# Designing a minibinder against a Schleiferilactobacillus flavodoxin-like protein

The target is a flavodoxin-like fold domain-containing protein from Schleiferilactobacillus.

Target sequence: MRTLILVGHPDLRHSGTQAFLHEAAQALTNADWWDITSQAVTTPAQIAQLQGEMRRYDRLIFQFPLYWYSLPGVFKQWLDTVWTAPFVSGRPGEAPALAGKELGIVVTFSQAAEDYRLGGKEHFSLSELMRPLAALGLAAQMRLLPLFPVAQFAYMPETKRQRLLVAYAQYLSLPAGTHFADRARWFSDWLTAHASEDQEYAAWAAALAARQEQLTDLHDTLAEMRREEDDRNGG

Starting binder: GVSFPYAVEVVITQGEAAIEESIRKGMPGVTKEAIKLVNELKKKLEEYSDKKTSKKTKEKLRKEMSKIILKLIDYIVEVLQ

Here is the predicted structure of the unmutated complex.
């Protein structure tokens, strides 16, 4: 699975939050970071090239700071240019370009997450504020992921920042409708990929493999015992 | 490479997922032990990450957390079965 992170920020180089998330995304082999302000998208050829790149991904992420209950103007202008009817709805006889692909939203903000709910300071949930973007995804026949909120990054202690990095890496990598088996496989792959970096990570990876083998061996023994019982009973 | 606090948070995240799955599968013994281990691990990670924590204490905490993680891995695999 390949993920494209469409980052829209009017002053990206001065965003500590985006710099932190960029570092997390760079550690992944399946996620590409795209600053939507880095290239001109003004000619039909430029629009077609970008739309062509978007087709190469299974998952798109709209990533931006929450400005006045919405996305930044630079992101809205980009969407107005790129989200064309032939691309979104398909030309006659053609499937829509993004149909069946996943859409995620990473929204960053300076207020507490608790402010965005009925009875909170802002009175509306983040999901309510993101409905116009959800509508764009549904119009393109995309599958919507749960919202990924990033509250008050500047005030996060180190443990919360590390937890954010893990959650973000999983948001970029895990299948939609994630089952425990998918999470367990992601964890096994992660341990394998990082085992050589530290003796303790190597020990954790070895323990996982040993326990999996132990339980596989037990399962094989129980299956053999059942076959022997069935044979004695005349099969 | 990845930092030790980040690696511990990866394990905590998976431990929490295993707790949720153990509840769904009706494994109360696993659920109880996994909750205890995850809570101990979180507490030690907070102490490890405190700016006032000495290098010597960090080395002790690192060994303690790794022992907890090894036990938690057994439950993570068991819940998968």
């Amino acid at each position: 699975m390949r993920t494209l992170i469409l980052v829209g920020h009017p002053d990206l180089r001065h965003s500590g939050t985006q710099a932190f998330l960029h570092e997390a995304a760079q550690a992944l082999t399946n996620a590409d970071w795209w600053d939507i302000t880095s290239q001109a998208v003004t000619t039909p050829a430029q629009i077609a090239q970008l739309q062509g790149e978007m087709r190469r991904y299974d998952r798109l992420i709209f990533q931006f700071p929450l400005y006045w209950y919405s996305l930044p103007g630079v992101f809205k202008q980009w969407l107005d240019t790129v989200w064309t009817a032939p691309f979104v709805s398909g030309r006659p006889g053609e499937a829509p370009a993004l149909a069946g692909k996943e859409l995620g939203i990473v929204v960053t903000f300076s207020q507490a997450a608790e402010d965005y709910r009925l009875g909170g300071k802002e009175h509306f949930s983040l999901s309510e504020l993101m409905r116009p973007l959800a509508a764009l995804g549904l119009a393109a026949q995309m599958r919507l992921l749960p919202l990924f909120p990033v509250a008050q990054f500047a005030y996060m202690p180190e443990t919360k920042r590390q937890r954010l990095l893990v959650a973000y890496a999983q948001y970029l990598s895990l299948p939609a409708g994630t089952h425990f088996a998918d999470r367990a496989r992601w964890f096994s792959d992660w341990l394998t990929a990082h085992a050589s970096e530290d003796q303790e990570y190597a020990a954790w990876a070895a323990a996982l493999a040993a326990r999996q083998e132990q339980l596989t061996d037990l399962h094989d023994t129980l299956a053999e015992m059942r076959r022997e019982e069935d044979d004695r009973n005349g099969g | 490479g990845v930092s030790f606090p980040y690696a511990v948070e990866v394990v905590i995240t998976q431990g929490e997922a295993a707790i949720e799955e153990s509840i769904r599968k009706g494994m109360p013994g696993v659920t109880k032990e996994a909750i205890k281990l995850v809570n101990e691990l979180k507490k030690k990670l907070e102490e490890y990450s405190d700016k006032k924590t000495s290098k010597k204490t960090k080395e002790k905490l690192r060994k303690e957390m790794s022992k907890i993680i090894l036990k938690l891995i057994d439950y993570i695999v068991e819940v998968l079965q």

All structures and effects on binding described here come from computation, not experiment.

1. Binder L70, in helix 3, rests against target W204. Would swapping the starting design for the L70V variant improve predicted binding? No, it is a lateral move. Valine gives up W204 and touches target A207 instead, apparently trading one nonpolar contact for another. The starting design remains the running best.

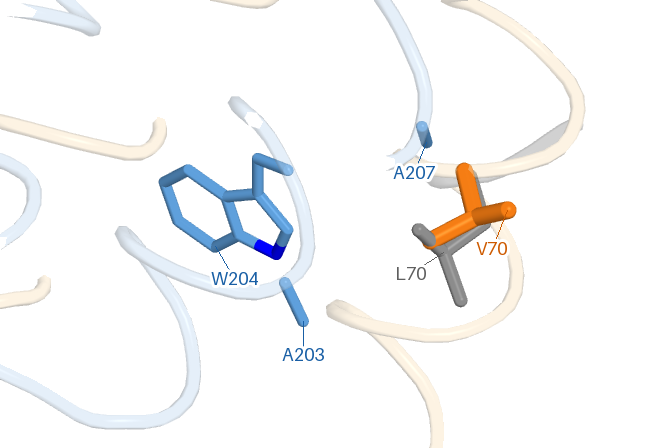
L70V beside target A203, W204 and A207, with the old side chain gray, the new one orange and target residues blue. Here and below, any dashes link polar atoms that lie close in one sampled model; the discussion ignores those that don't recur across predictions.

2. Binder A7, in helix 1, nestles among target W190, Y201 and W204, while binder R62, in helix 3, forms a salt bridge with target D198. Compare A7L+R62L with the running best: which is predicted to bind more tightly? The running best, by far. The variant cannot be placed reliably on the target. Leucine may be too large for the space between the three aromatic rings, though the salt bridge is removed at the same time.

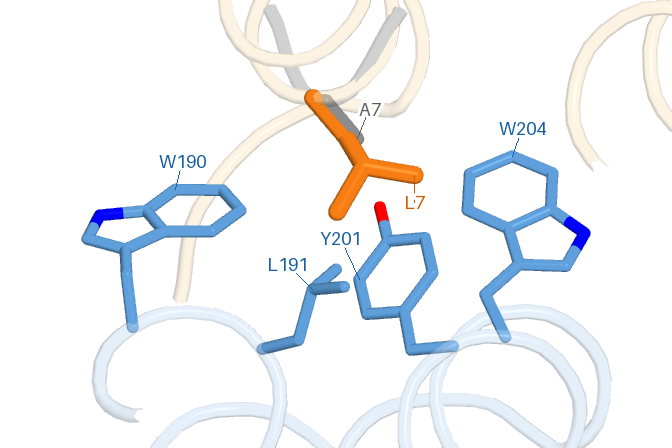
A7L with target W190, L191, Y201 and W204.

3. R62M on its own replaces the arginine that pairs with target D198. Where does it stand against the running best in predicted binding? Level with it, so R62 stays. Methionine makes no lasting contact with the target, which suggests that the salt bridge is dispensable. That points toward A7L as the trouble in design 2, without proving it.

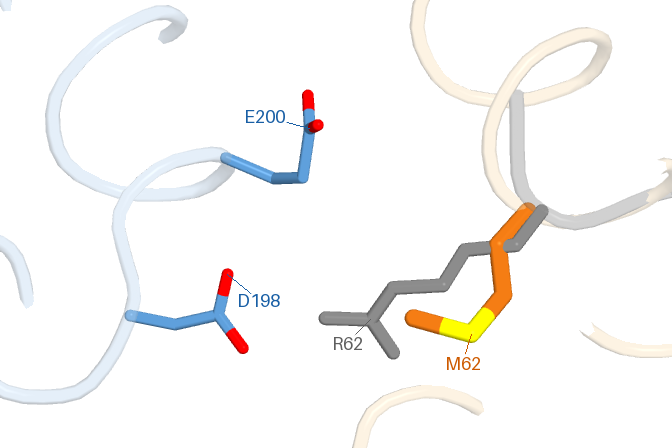
R62M near target D198 and E200.

4. Binder E9, in helix 1, lies against target Q162 and R163. Would adopting E9K improve predicted binding? No, it makes little difference, and E9 is kept. Lysine touches only Q162. Binder V2 and Y6 gain contact with target A27, while Y6 and V10 lose target V166. These shifts may offset one another, and the charge at position 9 does not seem decisive.

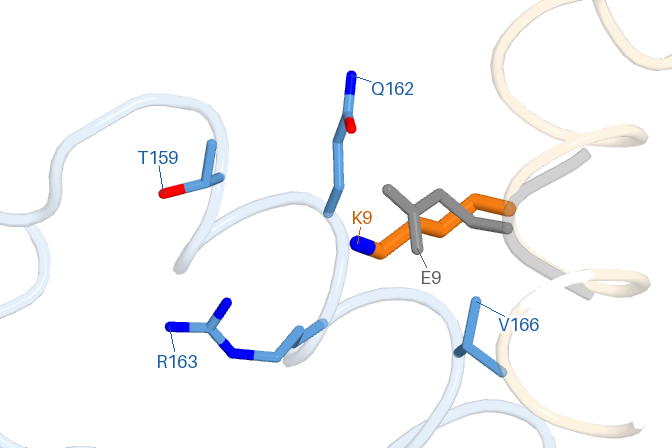
E9K alongside target T159, Q162, R163 and V166.

5. Binder Y6, in helix 1, spreads across target Q162, L165, V166 and W190. Which is predicted to bind more tightly, Y6D or the running best? Neither; they look equivalent, and Y6 stays. Aspartate loses the ring's packing and sits near the like charge of target E158. Binder E9 picks up target V166 and binder V77 reaches target L215, but the contacts do not really explain why the loss is tolerated.

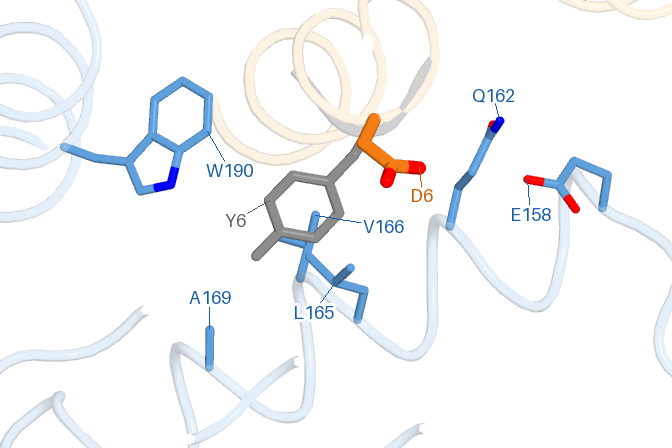
Y6D with target E158, Q162, L165, V166, A169 and W190.

6. Binder Q14, in helix 1, leans on target R183 and F187. Where does Q14Y fall relative to the running best? Behind it in predicted binding. Tyrosine keeps both contacts, adds target W186, and hydrogen-bonds to target Q170 and the R183 backbone. However, binder V10 loses W186, Y6 loses target Q162, and E78 loses its salt bridge to target R211. The bulky ring may gain its contacts by disturbing the fit of other residues.

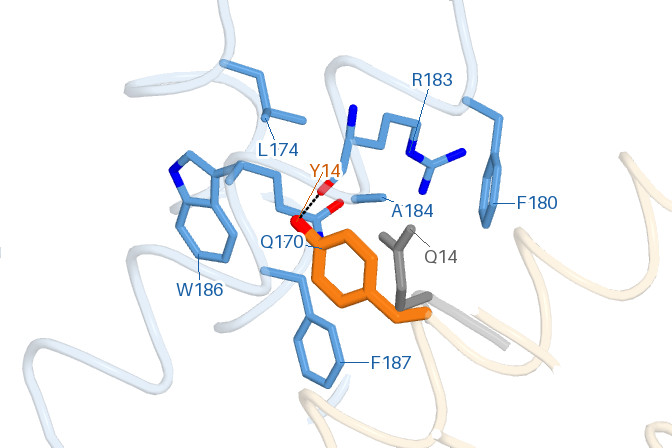
Q14Y among target Q170, F180, R183, W186, F187 and their neighbors.

7. Binder F4, in helix 1, touches target W204 and makes a backbone hydrogen bond to target Y201. Binder I73, in helix 3, meets target F187, W204, A207 and L208. Would switching to F4M+I73Y improve predicted binding? Yes, and it becomes the running best. M4 keeps the hydrogen bond and lies along target E200, Y201 and W204, perhaps because a flexible chain follows this surface better than a ring. Y73 retains the isoleucine's partners, adds target R211 and hydrogen-bonds to the W204 backbone. This comparison cannot credit either mutation separately.

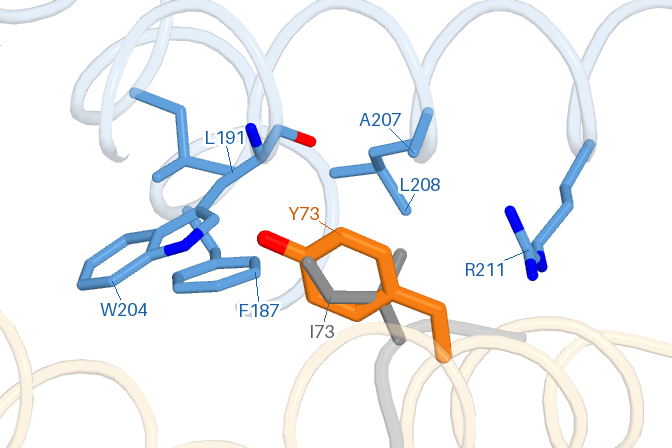
I73Y with target F187, L191, W204, A207, L208 and R211.

8. Binder P5, early in helix 1, only grazes target Q162. Compare P5I with the running best: which has the tighter predicted binding? The P5I variant, which is carried forward. Isoleucine settles against target T159 and Q162. In helix 2, binder L45 now touches T159 and E46 hydrogen-bonds to it. The larger nonpolar side chain probably fills a gap and extends the interface.

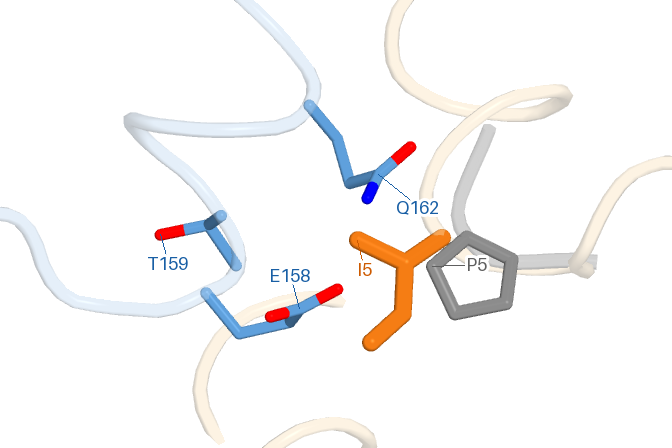
P5I beside target E158, T159 and Q162.

9. Binder Y6 still covers target Q162, L165, V166 and W190. Where does Y6E stand against the running best? Far behind in predicted binding. Glutamate holds only Q162, binder I5 and E46 lose interactions with target T159, and Y73 loses its hydrogen bond to target W204. Since Y6D was tolerated, acidity alone is not the explanation. The side chains differ in length, and the newer design may depend on Y6 to support its T159 contacts.

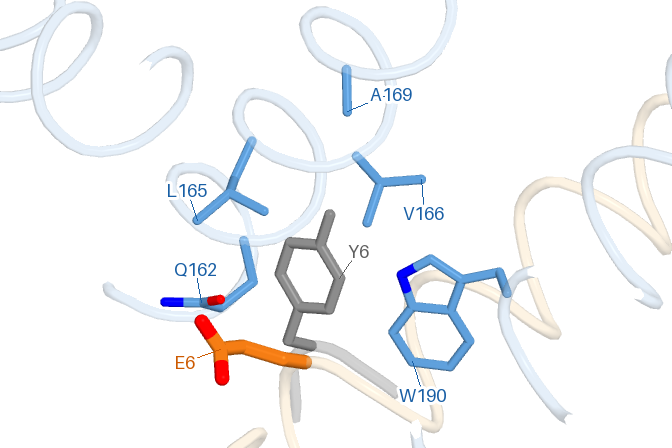
Y6E with target Q162, L165, V166, A169 and W190.

10. In the running best, binder Q14 rests on target F187. Would taking up Q14E improve predicted binding? No, it is a large setback, and no dependable bound arrangement emerges. Glutamate is nearly the same shape as glutamine, so the likely cost is burying a charge beside an aromatic ring. Together with Q14Y, this suggests that the site prefers a neutral side chain of moderate size.

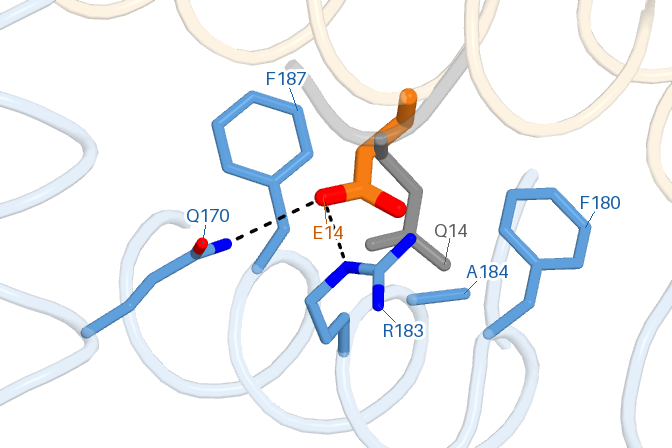
Q14E among target Q170, F180, R183, A184 and F187.

11. Binder S3, in the opening loop, makes a backbone hydrogen bond to target Y201. Binder V10, in helix 1, sits against target V166, W186, F187 and W190. Which is predicted to bind more tightly, S3A+V10E or the running best? The running best, by a wide margin. The variant's position on the target is uncertain. Alanine can still make backbone bonds, so a charge in the hydrophobic pocket around V10 is the likelier cause, although neither mutation is tested alone.

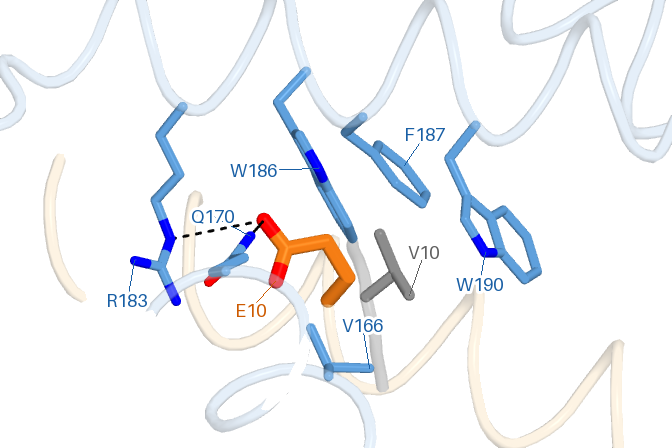
V10E with target V166, Q170, R183, W186, F187 and W190.

12. Binder E21, in helix 1, touches target F180, and binder R62 still pairs with target D198. Where does E21Y+R62Y place relative to the running best? Far behind in predicted binding, with no trustworthy model of the complex. Losing the salt bridge was harmless in design 3, so one or both of the added rings may fit poorly. There are no reliable contacts to show which.

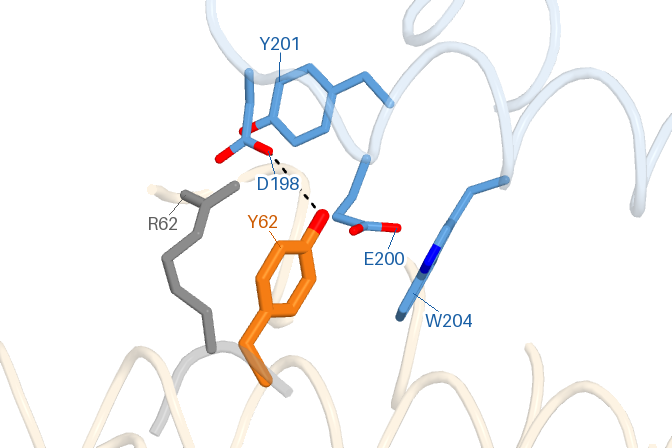
R62Y near target D198, E200, Y201 and W204.

13. Binder E46, in helix 2, touches target T159 and hydrogen-bonds to it. Would moving to E46L improve predicted binding? No, it is a sideways step, and E46 is retained. Leucine cannot make that bond and only brushes T159. The bond therefore seems to add little, and the gain from P5I more likely comes from packing.

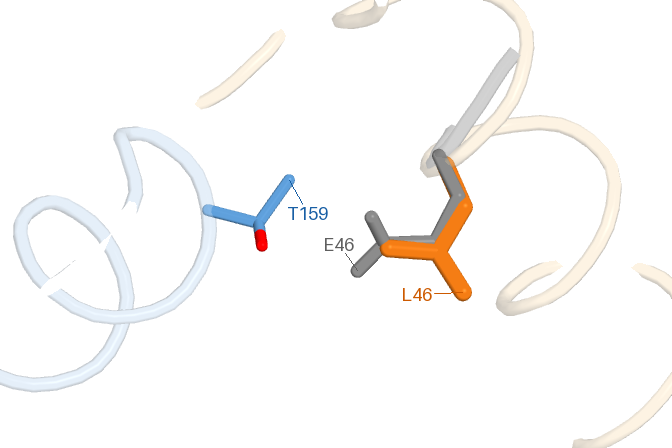
E46L beside target T159.

14. Binder I76, in helix 3, makes only glancing contact with target F180. Compare I76L with the running best: which is predicted to bind more tightly? The running best does. Leucine sits more fully against F180, but the binder's opening loop rearranges. S3 gains hydrogen bonds to target E197 and Y201, while V2 loses target W190 and H194 and its backbone bond to E197. Those distant losses may outweigh the gains.

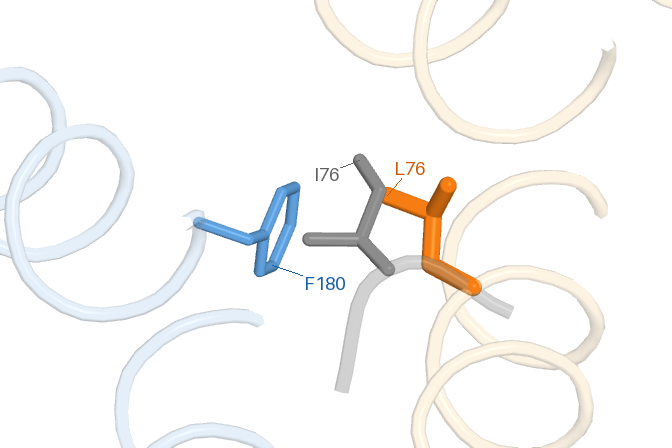
I76L next to target F180.

15. Binder Y73 meets target F187, W204, A207 and L208 and hydrogen-bonds to the W204 backbone. Y73I restores the original residue. Where does it stand against the running best? Ahead in predicted binding, so it is kept. Isoleucine holds W204, A207 and L208 but gives up F187 and the hydrogen bond. Binder I76 now reaches F187, Q14 regains target R183, and V77 touches target Q212. The smaller side chain may let its neighbors seat better. This suggests that F4M drove the gain in design 7, although P5I has since changed the context.

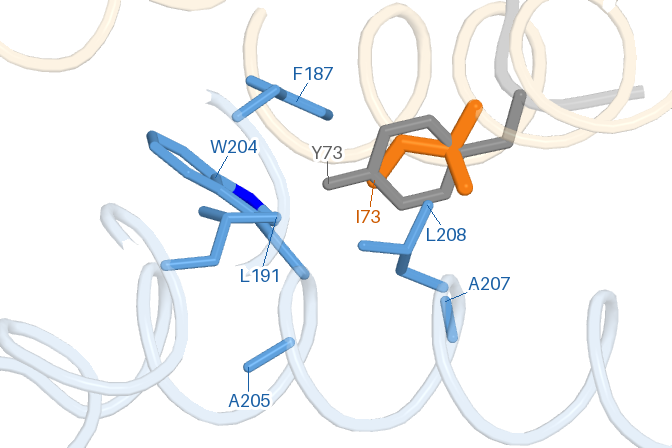
Y73I with target F187, L191, W204, A205, A207 and L208.

The best design overall is F4M+P5I, which has a confidently modelled interface and is predicted to bind far better than the start.

Final binder: GVSMIYAVEVVITQGEAAIEESIRKGMPGVTKEAIKLVNELKKKLEEYSDKKTSKKTKEKLRKEMSKIILKLIDYIVEVLQ

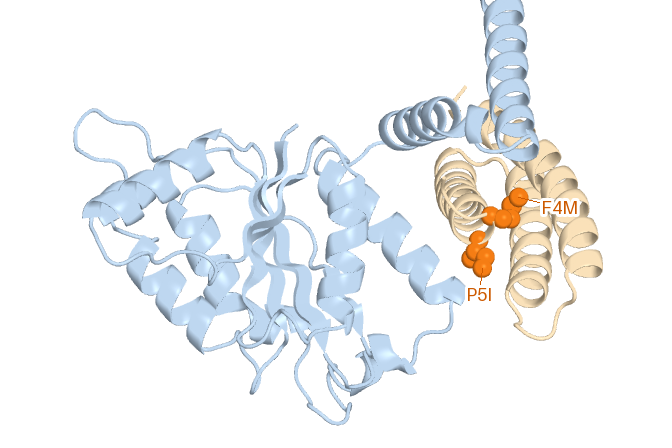
The final complex, with the target pale blue, the binder pale orange and side chains that differ from the start as orange spheres.

The predictions favor a binder that fits closely over the target's aromatic surface of F180, W186, F187, W190, Y201 and W204. In binder helix 1, they favor flexible, nonpolar M4 along target Y201 and W204, and branched I5 against target T159 and Q162. Y6 is the safer choice over target L165, V166 and W190. Position 7 appears to need a small side chain and position 10 a hydrophobic one, though both inferences come from paired mutations. Position 14 does best with neutral glutamine.

In binder helix 3, isoleucine is favored at position 73, against target W204, A207 and L208, and at position 76, against target F187. Binder V2, V11, I69, V77 and L80 add nonpolar packing but were not varied. Binder positions 9, 46, 62 and 70 each accept a substitution with little predicted effect.

The predictions argue against acidic residues at binder positions 10 and 14, glutamate at 6, leucine at 76, and extra bulk at 7, 14 and 73. An added contact or hydrogen bond seems worthwhile only when the surrounding residues keep their fit.